The target is the bacterial UPF0102 protein JGI4_01803.

Target sequence: MKENKGKLGEDIAVKFLVDKGYKILKRNYRYGHGEIDIIAMDRDVLVFVEVKMRFSDKFGAPEDSVTTAKRKQLKKIASAFLETHDVKFSECRFDFIGVMFKDRKFQINHIENAFQ

Starting nanobody, numbered sequentially like the target: QVQLVESGGSLVQPGGSLRLSCAASGRTSSLIIMGWFRQAPGKEREFVAAISVISGSTNYADSAKGRFTLSRDNTKNTVYLQMNSLKPDDTAVYYCAAVGLRSDRSGVLSFDYWGQGTQVTVSS

Computed backbone of the complex, before any changes:
């Protein structure tokens, strides 16, 4: 595959999260026909992260809202992760990271608690 | 301190192929992305393709998709741009560029390392 959907953006997002002090637990966790891009710890909070990347010469911002169907899918995948991994946490949340390539720069927008 | 050196630029006929190389030296362990830009006469420098040195994931500008392939040598700090089905519009100086690790929370990563460029000319 000469172009991997979302993986360049995911590498950028992982670097960004690690620089913020997050610990990466898993990437591209699959359940059924879906996946969660990044699973990480923000101190004692378990964080499930969706990543989108866009090249801005096409005028699209990557900060799309997550649809109701996508929310349900992600929650099922997160539940599967919790059933099969012994992870201690105080609470969970779902985050979004948008990565926009513009003017030779990768600009990162991290939205915590993007949905419940 | 990273130095990038391009090679492989040449004169070719329309429909031809070239392979460009970019060798990185110095503190290459700090690199996270390597890529190619190009600048045609009278135009601004534009993005062509990038590859993650972490995962090998690639991304291409629309003008490069389907014709150009970016790859990395696993054993060396070298990336290759295979350019096929070349058109006169591909005539440009091609620059290798790289993004390095930064201890910084700004949410912005930049291509801070640049090579000196290699000329590609596509003409009949």
């Amino acid at each position: 595959m000469k172009e991997n959907k979302g993986k360049l953006g995911e590498d950028i997002a992982v670097k960004f999260l690690v620089d913020k002090g997050y610990k990466i637990l898993k990437r591209n966790y699959r359940y059924g026909h879906g996946e969660i891009d990044i699973i990480a710890m923000d101190r004692d909070v378990l964080v499930f992260v969706e990543v989108k990347m866009r090249f801005s010469d096409k005028f699209g911002a990557p900060e799309d809202s997550v649809t109701t169907a996508k929310r349900k899918q992600l929650k099922k995948i997160a539940s599967a992760f919790l059933e099969t991994h012994d992870v201690k946490f105080s609470e969970c949340r779902f985050d979004f990271i948008g990565v926009m390539f513009k003017d030779r720069k990768f600009q990162i927008n991290h939205i915590e608690n993007a949905f419940q | 301190q990273v130095q990038l050196v391009e090679s492989g630029g040449s004169l070719v006929q329309p429909g031809g192929s070239l392979r460009l190389s970019c060798a990185a030296s110095g503190r290459t362990s700090s690199l996270i992305i390597m890529g190619w830009f190009r600048q045609a006469p009278g135009k601004e420098r534009e993005f062509v393709a990038a590859i993650s040195v972490i995962s090998g994931s690639t991304n291409y500008a629309d003008s490069a998709k389907g014709r150009f392939t970016l790859s990395r040598d696993n054993t060396k700090n070298t990336v290759y741009l295979q350019m096929n089905s070349l058109k006169p519009d591909d005539t440009a100086v091609y620059y290798c560029a790289a993004v390095g690790l930064r201890s910084d929370r700004s949410g912005v990563l930049s291509f801070d390392y640049w090579g000196q460029g290699t000329q590609v000319t596509v003409s009949s």

All structures here are computed, and their implications for binding are predictions that no experiment has checked.

## Trial 1: Positions 54 and 57

What happens when the nanobody's CDR2 takes Ile54Phe and Ser57Thr?

Prediction: It is expected to be a weaker binder, so the starting design remains the template. Ile54 lies against target Asp11, and Ser57 against target Lys7 and Leu8. The variant cannot be placed reliably; either larger side chain might crowd this helix.

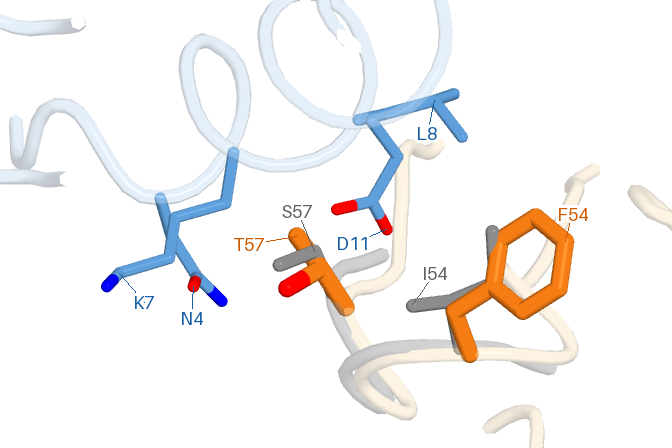
Ile54Phe and Ser57Thr near target Lys7, Leu8 and Asp11, with old side chains gray, new ones orange and target residues blue. Only one of the repeated predictions is pictured each time, with dashes for its possible hydrogen bonds; the text goes by what most predictions agree on, which may be fewer bonds.

## Trial 2: Position 55

Does Ser55Ala, removing a CDR2 hydroxyl, matter?

Prediction: A weaker binder is expected. Serine hydrogen-bonds to target Asp11, whereas alanine only grazes it. New contacts from the nanobody's Ser52 and Ile54 apparently cannot replace that bond.

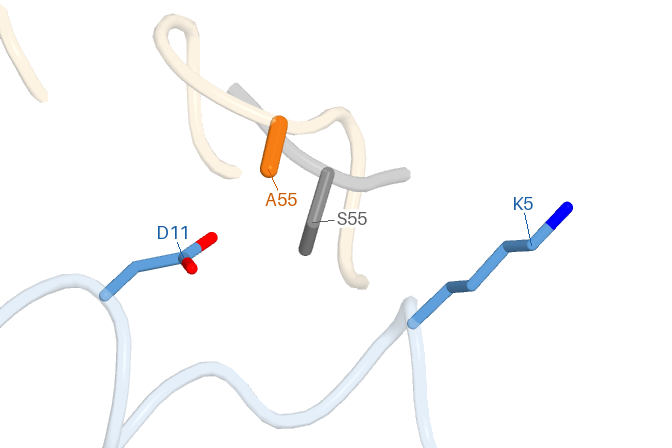
Ser55Ala near target Lys5 and Asp11.

## Trial 3: Position 32

What does Ile32Phe do in CDR1?

Prediction: This design is expected to be a much stronger binder and becomes the template. Isoleucine scarcely reaches target Lys15, but phenylalanine rests against Asp11, Ile12 and Lys15. Its broad ring probably buries more of the helix surface, outweighing contacts lost by the nanobody's Phe37 and Ser57.

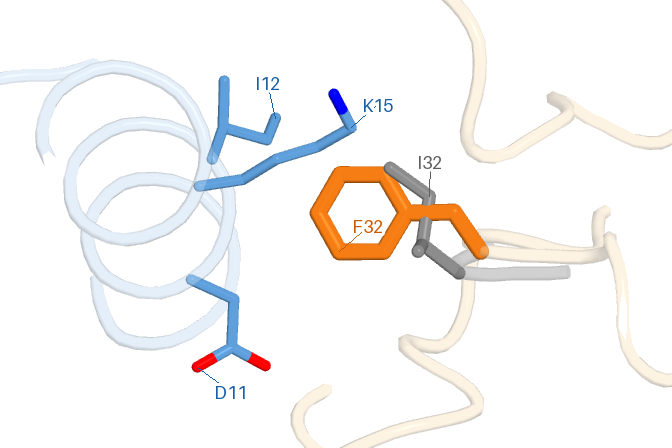
Ile32Phe beside target Asp11, Ile12 and Lys15.

## Trial 4: Positions 54 and 59

How does CDR2 respond to Ile54Leu with Asn59Tyr?

Prediction: Expect a comparable binder; the template stays. Either residue at 54 merely brushes target Asp11. Tyr59 keeps asparagine's contacts with target Leu8 and Phe55 and adds Lys5 and Met53, yet the wider contact brings no evident gain.

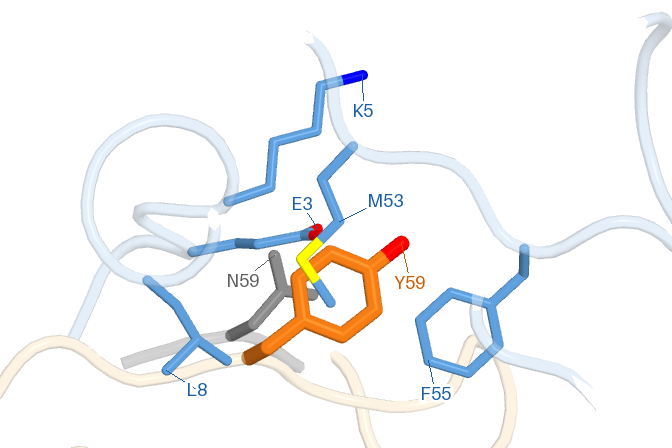
Asn59Tyr among target Lys5, Leu8, Met53 and Phe55.

## Trial 5: Positions 55 and 111

What follows from Ser55Thr in CDR2 plus Phe111Tyr in CDR3?

Prediction: The pair is expected to give a much weaker binder. In the template, Ser55 bonds to target Asp11, while Phe111 nestles against target Phe101 and Phe106 and shares a backbone hydrogen bond with Arg104. The variant's position is uncertain, and this trial alone cannot separate the mutations.

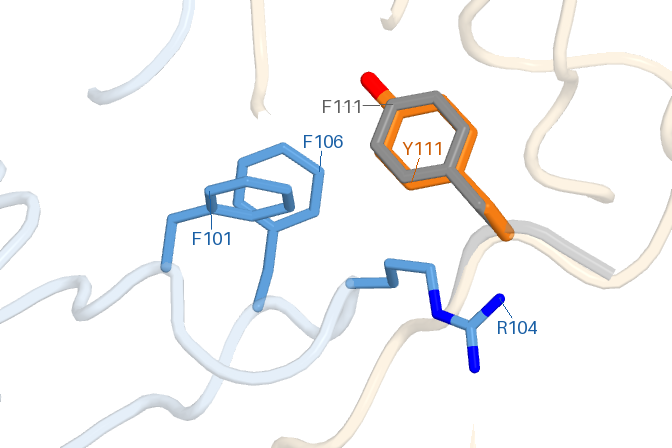
Phe111Tyr near target Phe101, Arg104 and Phe106.

## Trial 6: Position 32

And if Phe32Asp puts a charge in CDR1?

Prediction: A far weaker binder is expected, with no dependable binding geometry. Aspartate could in principle pair with target Lys15, but it probably sacrifices the ring's cover of Ile12 and repels Asp11.

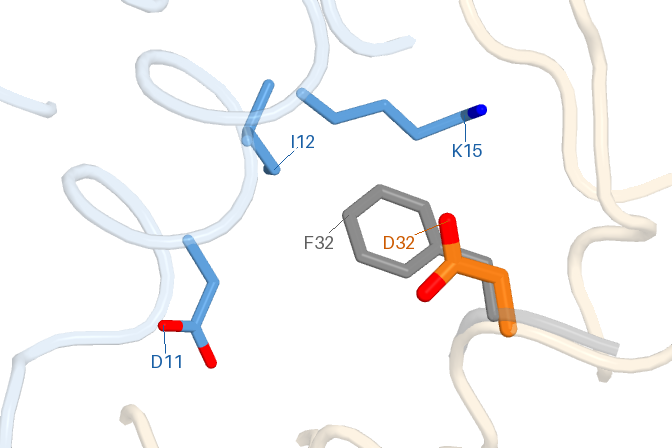
Phe32Asp near target Asp11, Ile12 and Lys15.

## Trial 7: Positions 57 and 101

What about Ser57Ala in CDR2 with Leu101Asp in CDR3?

Prediction: We expect a stronger binder, and both mutations enter the template. Ala57 keeps serine's contact with target Lys7 and adds Leu8. Asp101 exchanges leucine's packing and backbone hydrogen bond with target Lys15 for a salt bridge. The nanobody's Phe37 also regains target Arg104. Both nonpolar contact and charge pairing plausibly help, but neither mutation is tested alone.

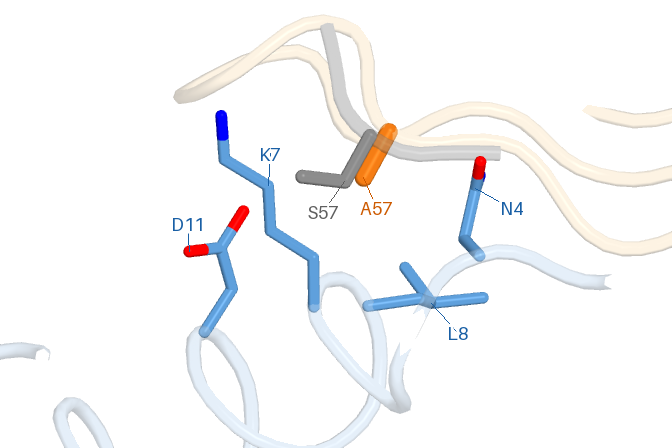
Ser57Ala beside target Lys7 and Leu8.

## Trial 8: Positions 32 and 111

How do Phe32Tyr and Phe111Tyr, each adding a hydroxyl, fare together?

Prediction: The result is expected to be a much weaker binder. Phe32 covers the target helix around Ile12, and Phe111 meets target Phe101, Arg104 and Phe106. No trustworthy arrangement emerges for the tyrosines. Burying an unpaired hydroxyl could be costly at either site.

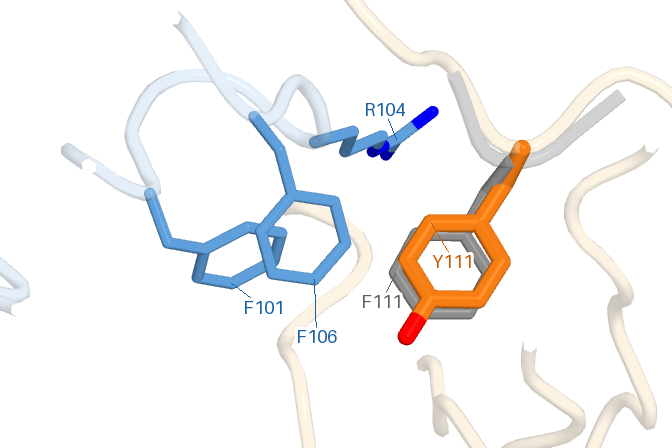
Phe111Tyr beside target Phe101, Arg104 and Phe106.

## Trial 9: Position 33

Does trimming one carbon from CDR1 with Ile33Val register?

Prediction: The trimmed design is expected to be a weaker binder. Isoleucine spans target Leu8, Ile12 and Phe106; valine only skims Leu8, probably leaving this hydrophobic patch underfilled. The nanobody's Leu109 also loses target Ile12, and its Arg105 loses a hydrogen bond to the target's Asp19 backbone.

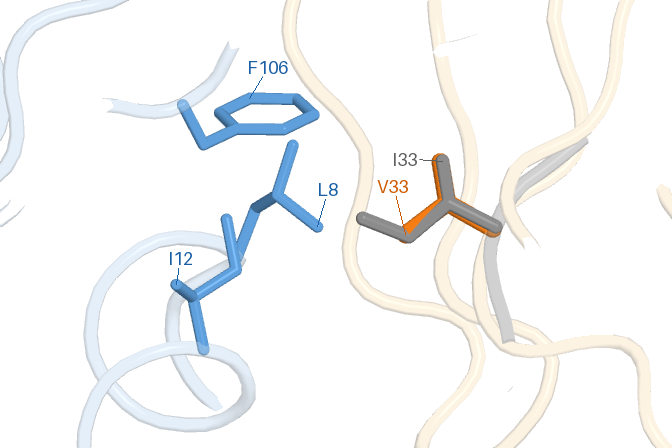
Ile33Val facing target Leu8, Ile12 and Phe106.

## Trial 10: Positions 55 and 107

What comes of Ser55Val in CDR2 and Gly107Val in CDR3?

Prediction: Together they are expected to make a weaker binder. Val107 preserves glycine's backbone hydrogen bond with target Ile108 and adds packing against Phe16 and Ile108. Val55 touches target Asp11 but cannot hydrogen-bond to it through its side chain, and the nanobody's Ala57 loses target Leu8. The missing hydroxyl is a likely cost, as with Ser55Ala.

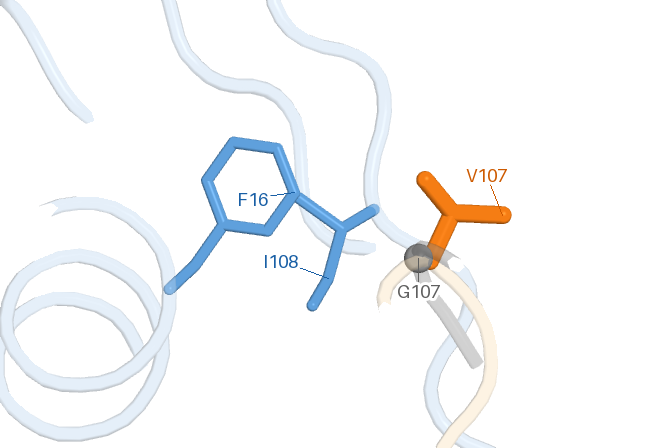
Gly107Val near target Phe16 and Ile108.

## Trial 11: Position 55

What does Ser55Thr do by itself?

Prediction: An equally strong binder is expected, roughly, and the template is retained. Threonine keeps the hydrogen bond to target Asp11 and adds packing there, though the nanobody's Ala57 and Arg105 lose contacts. This suggests that the hydroxyl is what matters, and that Phe111Tyr was the main problem in trial 5.

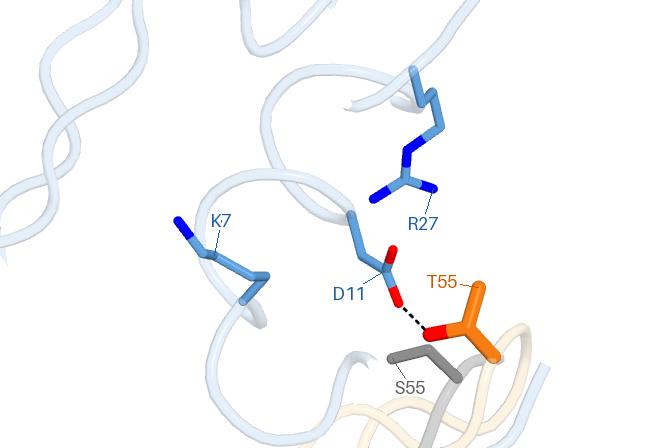
Ser55Thr near target Lys7, Asp11 and Arg27.

## Trial 12: Position 103

Does CDR3 notice Ser103Gly?

Prediction: The variant is expected to be a similar binder and is not kept. Serine and glycine both make only glancing contact with target Lys15 and Asp19, so there seems little to lose.

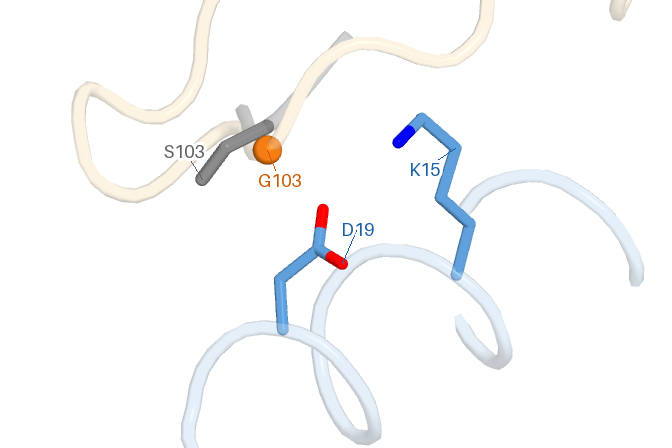
Ser103Gly near target Lys15 and Asp19.

## Trial 13: Positions 58 and 111

Where do Thr58Tyr in CDR2 and Phe111Trp in CDR3 lead?

Prediction: They lead to an expected weaker binder. Position 58 trades a backbone hydrogen bond to target Asn4 for contact with Lys2. Trp111 still meets target Phe101 and Phe106, but loses phenylalanine's packing against Arg104, and a side-chain hydrogen bond to that residue's backbone replaces the backbone pairing. Either change could be responsible.

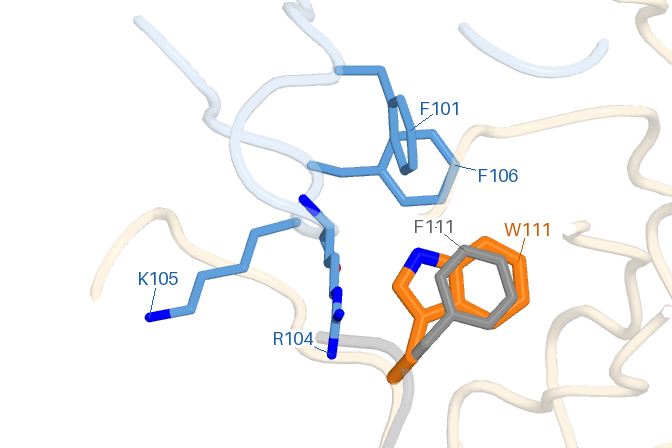
Phe111Trp among target Phe101, Arg104 and Phe106.

## Trial 14: Positions 105 and 107

How does CDR3 take Arg105Gly with Gly107Pro?

Prediction: Neither a stronger nor a weaker binder is expected, so the template stands. Gly105 gives up arginine's hydrogen bond to the target's Asp19 backbone. Pro107 retains the backbone bond with target Ile108 and also leans against that residue. The effects may offset each other, or both may be small.

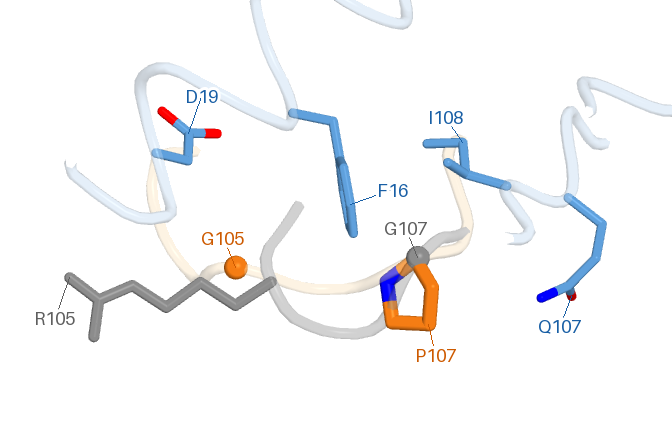
Arg105Gly and Gly107Pro near target Phe16, Asp19 and Ile108.

## Trial 15: Position 110

What if Ser110Pro stiffens CDR3?

Prediction: It is expected to be about as strong a binder, and serine stays. Both residues sit at the fringe of target Arg104 and Lys105. The nanobody's Leu109 slips off target Ile12 without apparent cost.

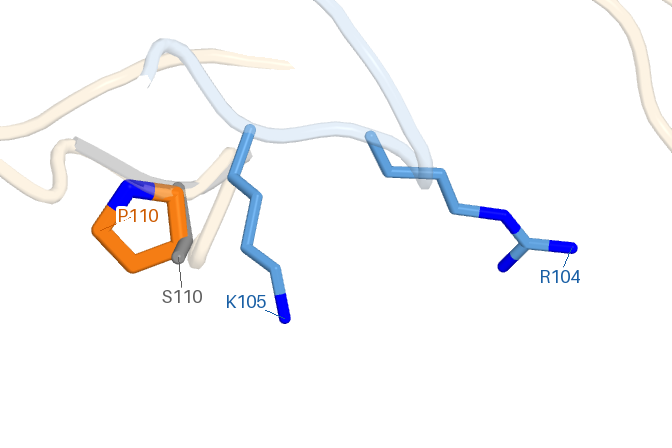
Ser110Pro beside target Arg104 and Lys105.

## Trial 16: Position 110

Does the longer side chain of Ser110Gln make a difference?

Prediction: A comparable binder is expected, leaving the template unchanged. Glutamine lies against target Lys105, which serine hardly reaches, but this peripheral contact seems to add little.

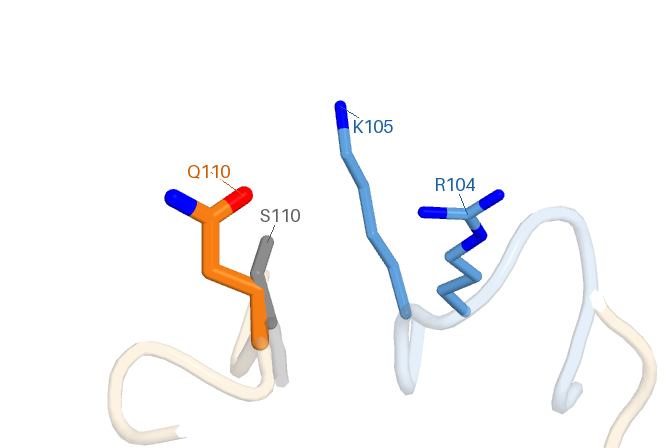
Ser110Gln beside target Arg104 and Lys105.

## Trial 17: Positions 55 and 103

What happens when Ser55Thr and Ser103Gly are combined?

Prediction: The combination is expected to be a binder on a par with the template and is not adopted. Thr55 preserves the bond to target Asp11, Gly103 just brushes target Asp19, and the nanobody's Ala57 and Arg105 again lose contacts.

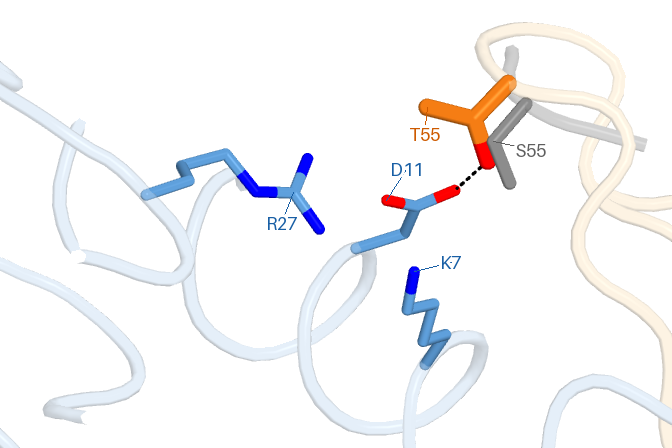
Ser55Thr near target Lys7, Asp11 and Arg27.

## What the target wants

The best design, from trial 7, carries Ile32Phe, Ser57Ala and Leu101Asp. It has a confidently modelled interface and is expected to be a much stronger binder than the start.

Final sequence: QVQLVESGGSLVQPGGSLRLSCAASGRTSSLFIMGWFRQAPGKEREFVAAISVISGATNYADSAKGRFTLSRDNTKNTVYLQMNSLKPDDTAVYYCAAVGDRSDRSGVLSFDYWGQGTQVTVSS

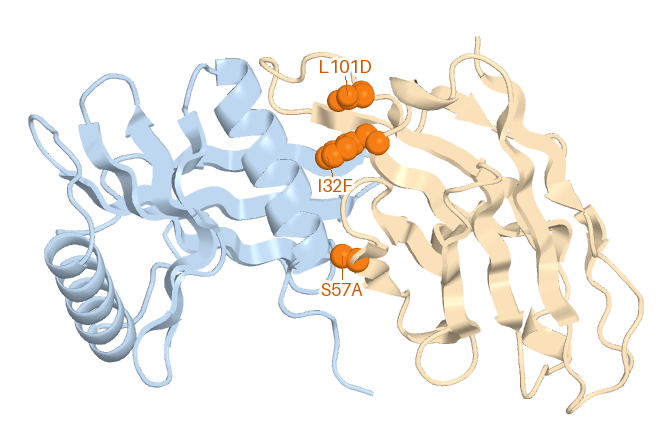
The final complex, with the target pale blue, the nanobody pale orange and its mutated side chains as orange spheres.

Along the target's helix, the predictions favor phenylalanine at nanobody position 32, covering Asp11, Ile12 and Lys15, and isoleucine at 33, reaching Leu8, Ile12 and Phe106. Target Asp11 wants a hydroxyl at 55, from serine or threonine, alongside the nanobody's Ser52. Alanine at 57 and aspartate at 101, opposite target Leu8 and Lys15 respectively, are favored as a pair.

Along the target's strand, the modelled interface rests on backbone hydrogen bonds from nanobody positions 107, 109 and 111, with Phe111 against target Phe101 and Phe106. The nanobody's untested framework residues Phe37 and Phe47 also meet target Phe101. Positions 103 and 110 tolerate the changes tried, without gain.

The predictions argue against aspartate at 32, shortening 33 and removing the hydroxyl at 55. Tyrosine or tryptophan at 111, tyrosine at 32 or 58, and the Ile54Phe and Ser57Thr pair also deserve caution, although each appears only in double mutants.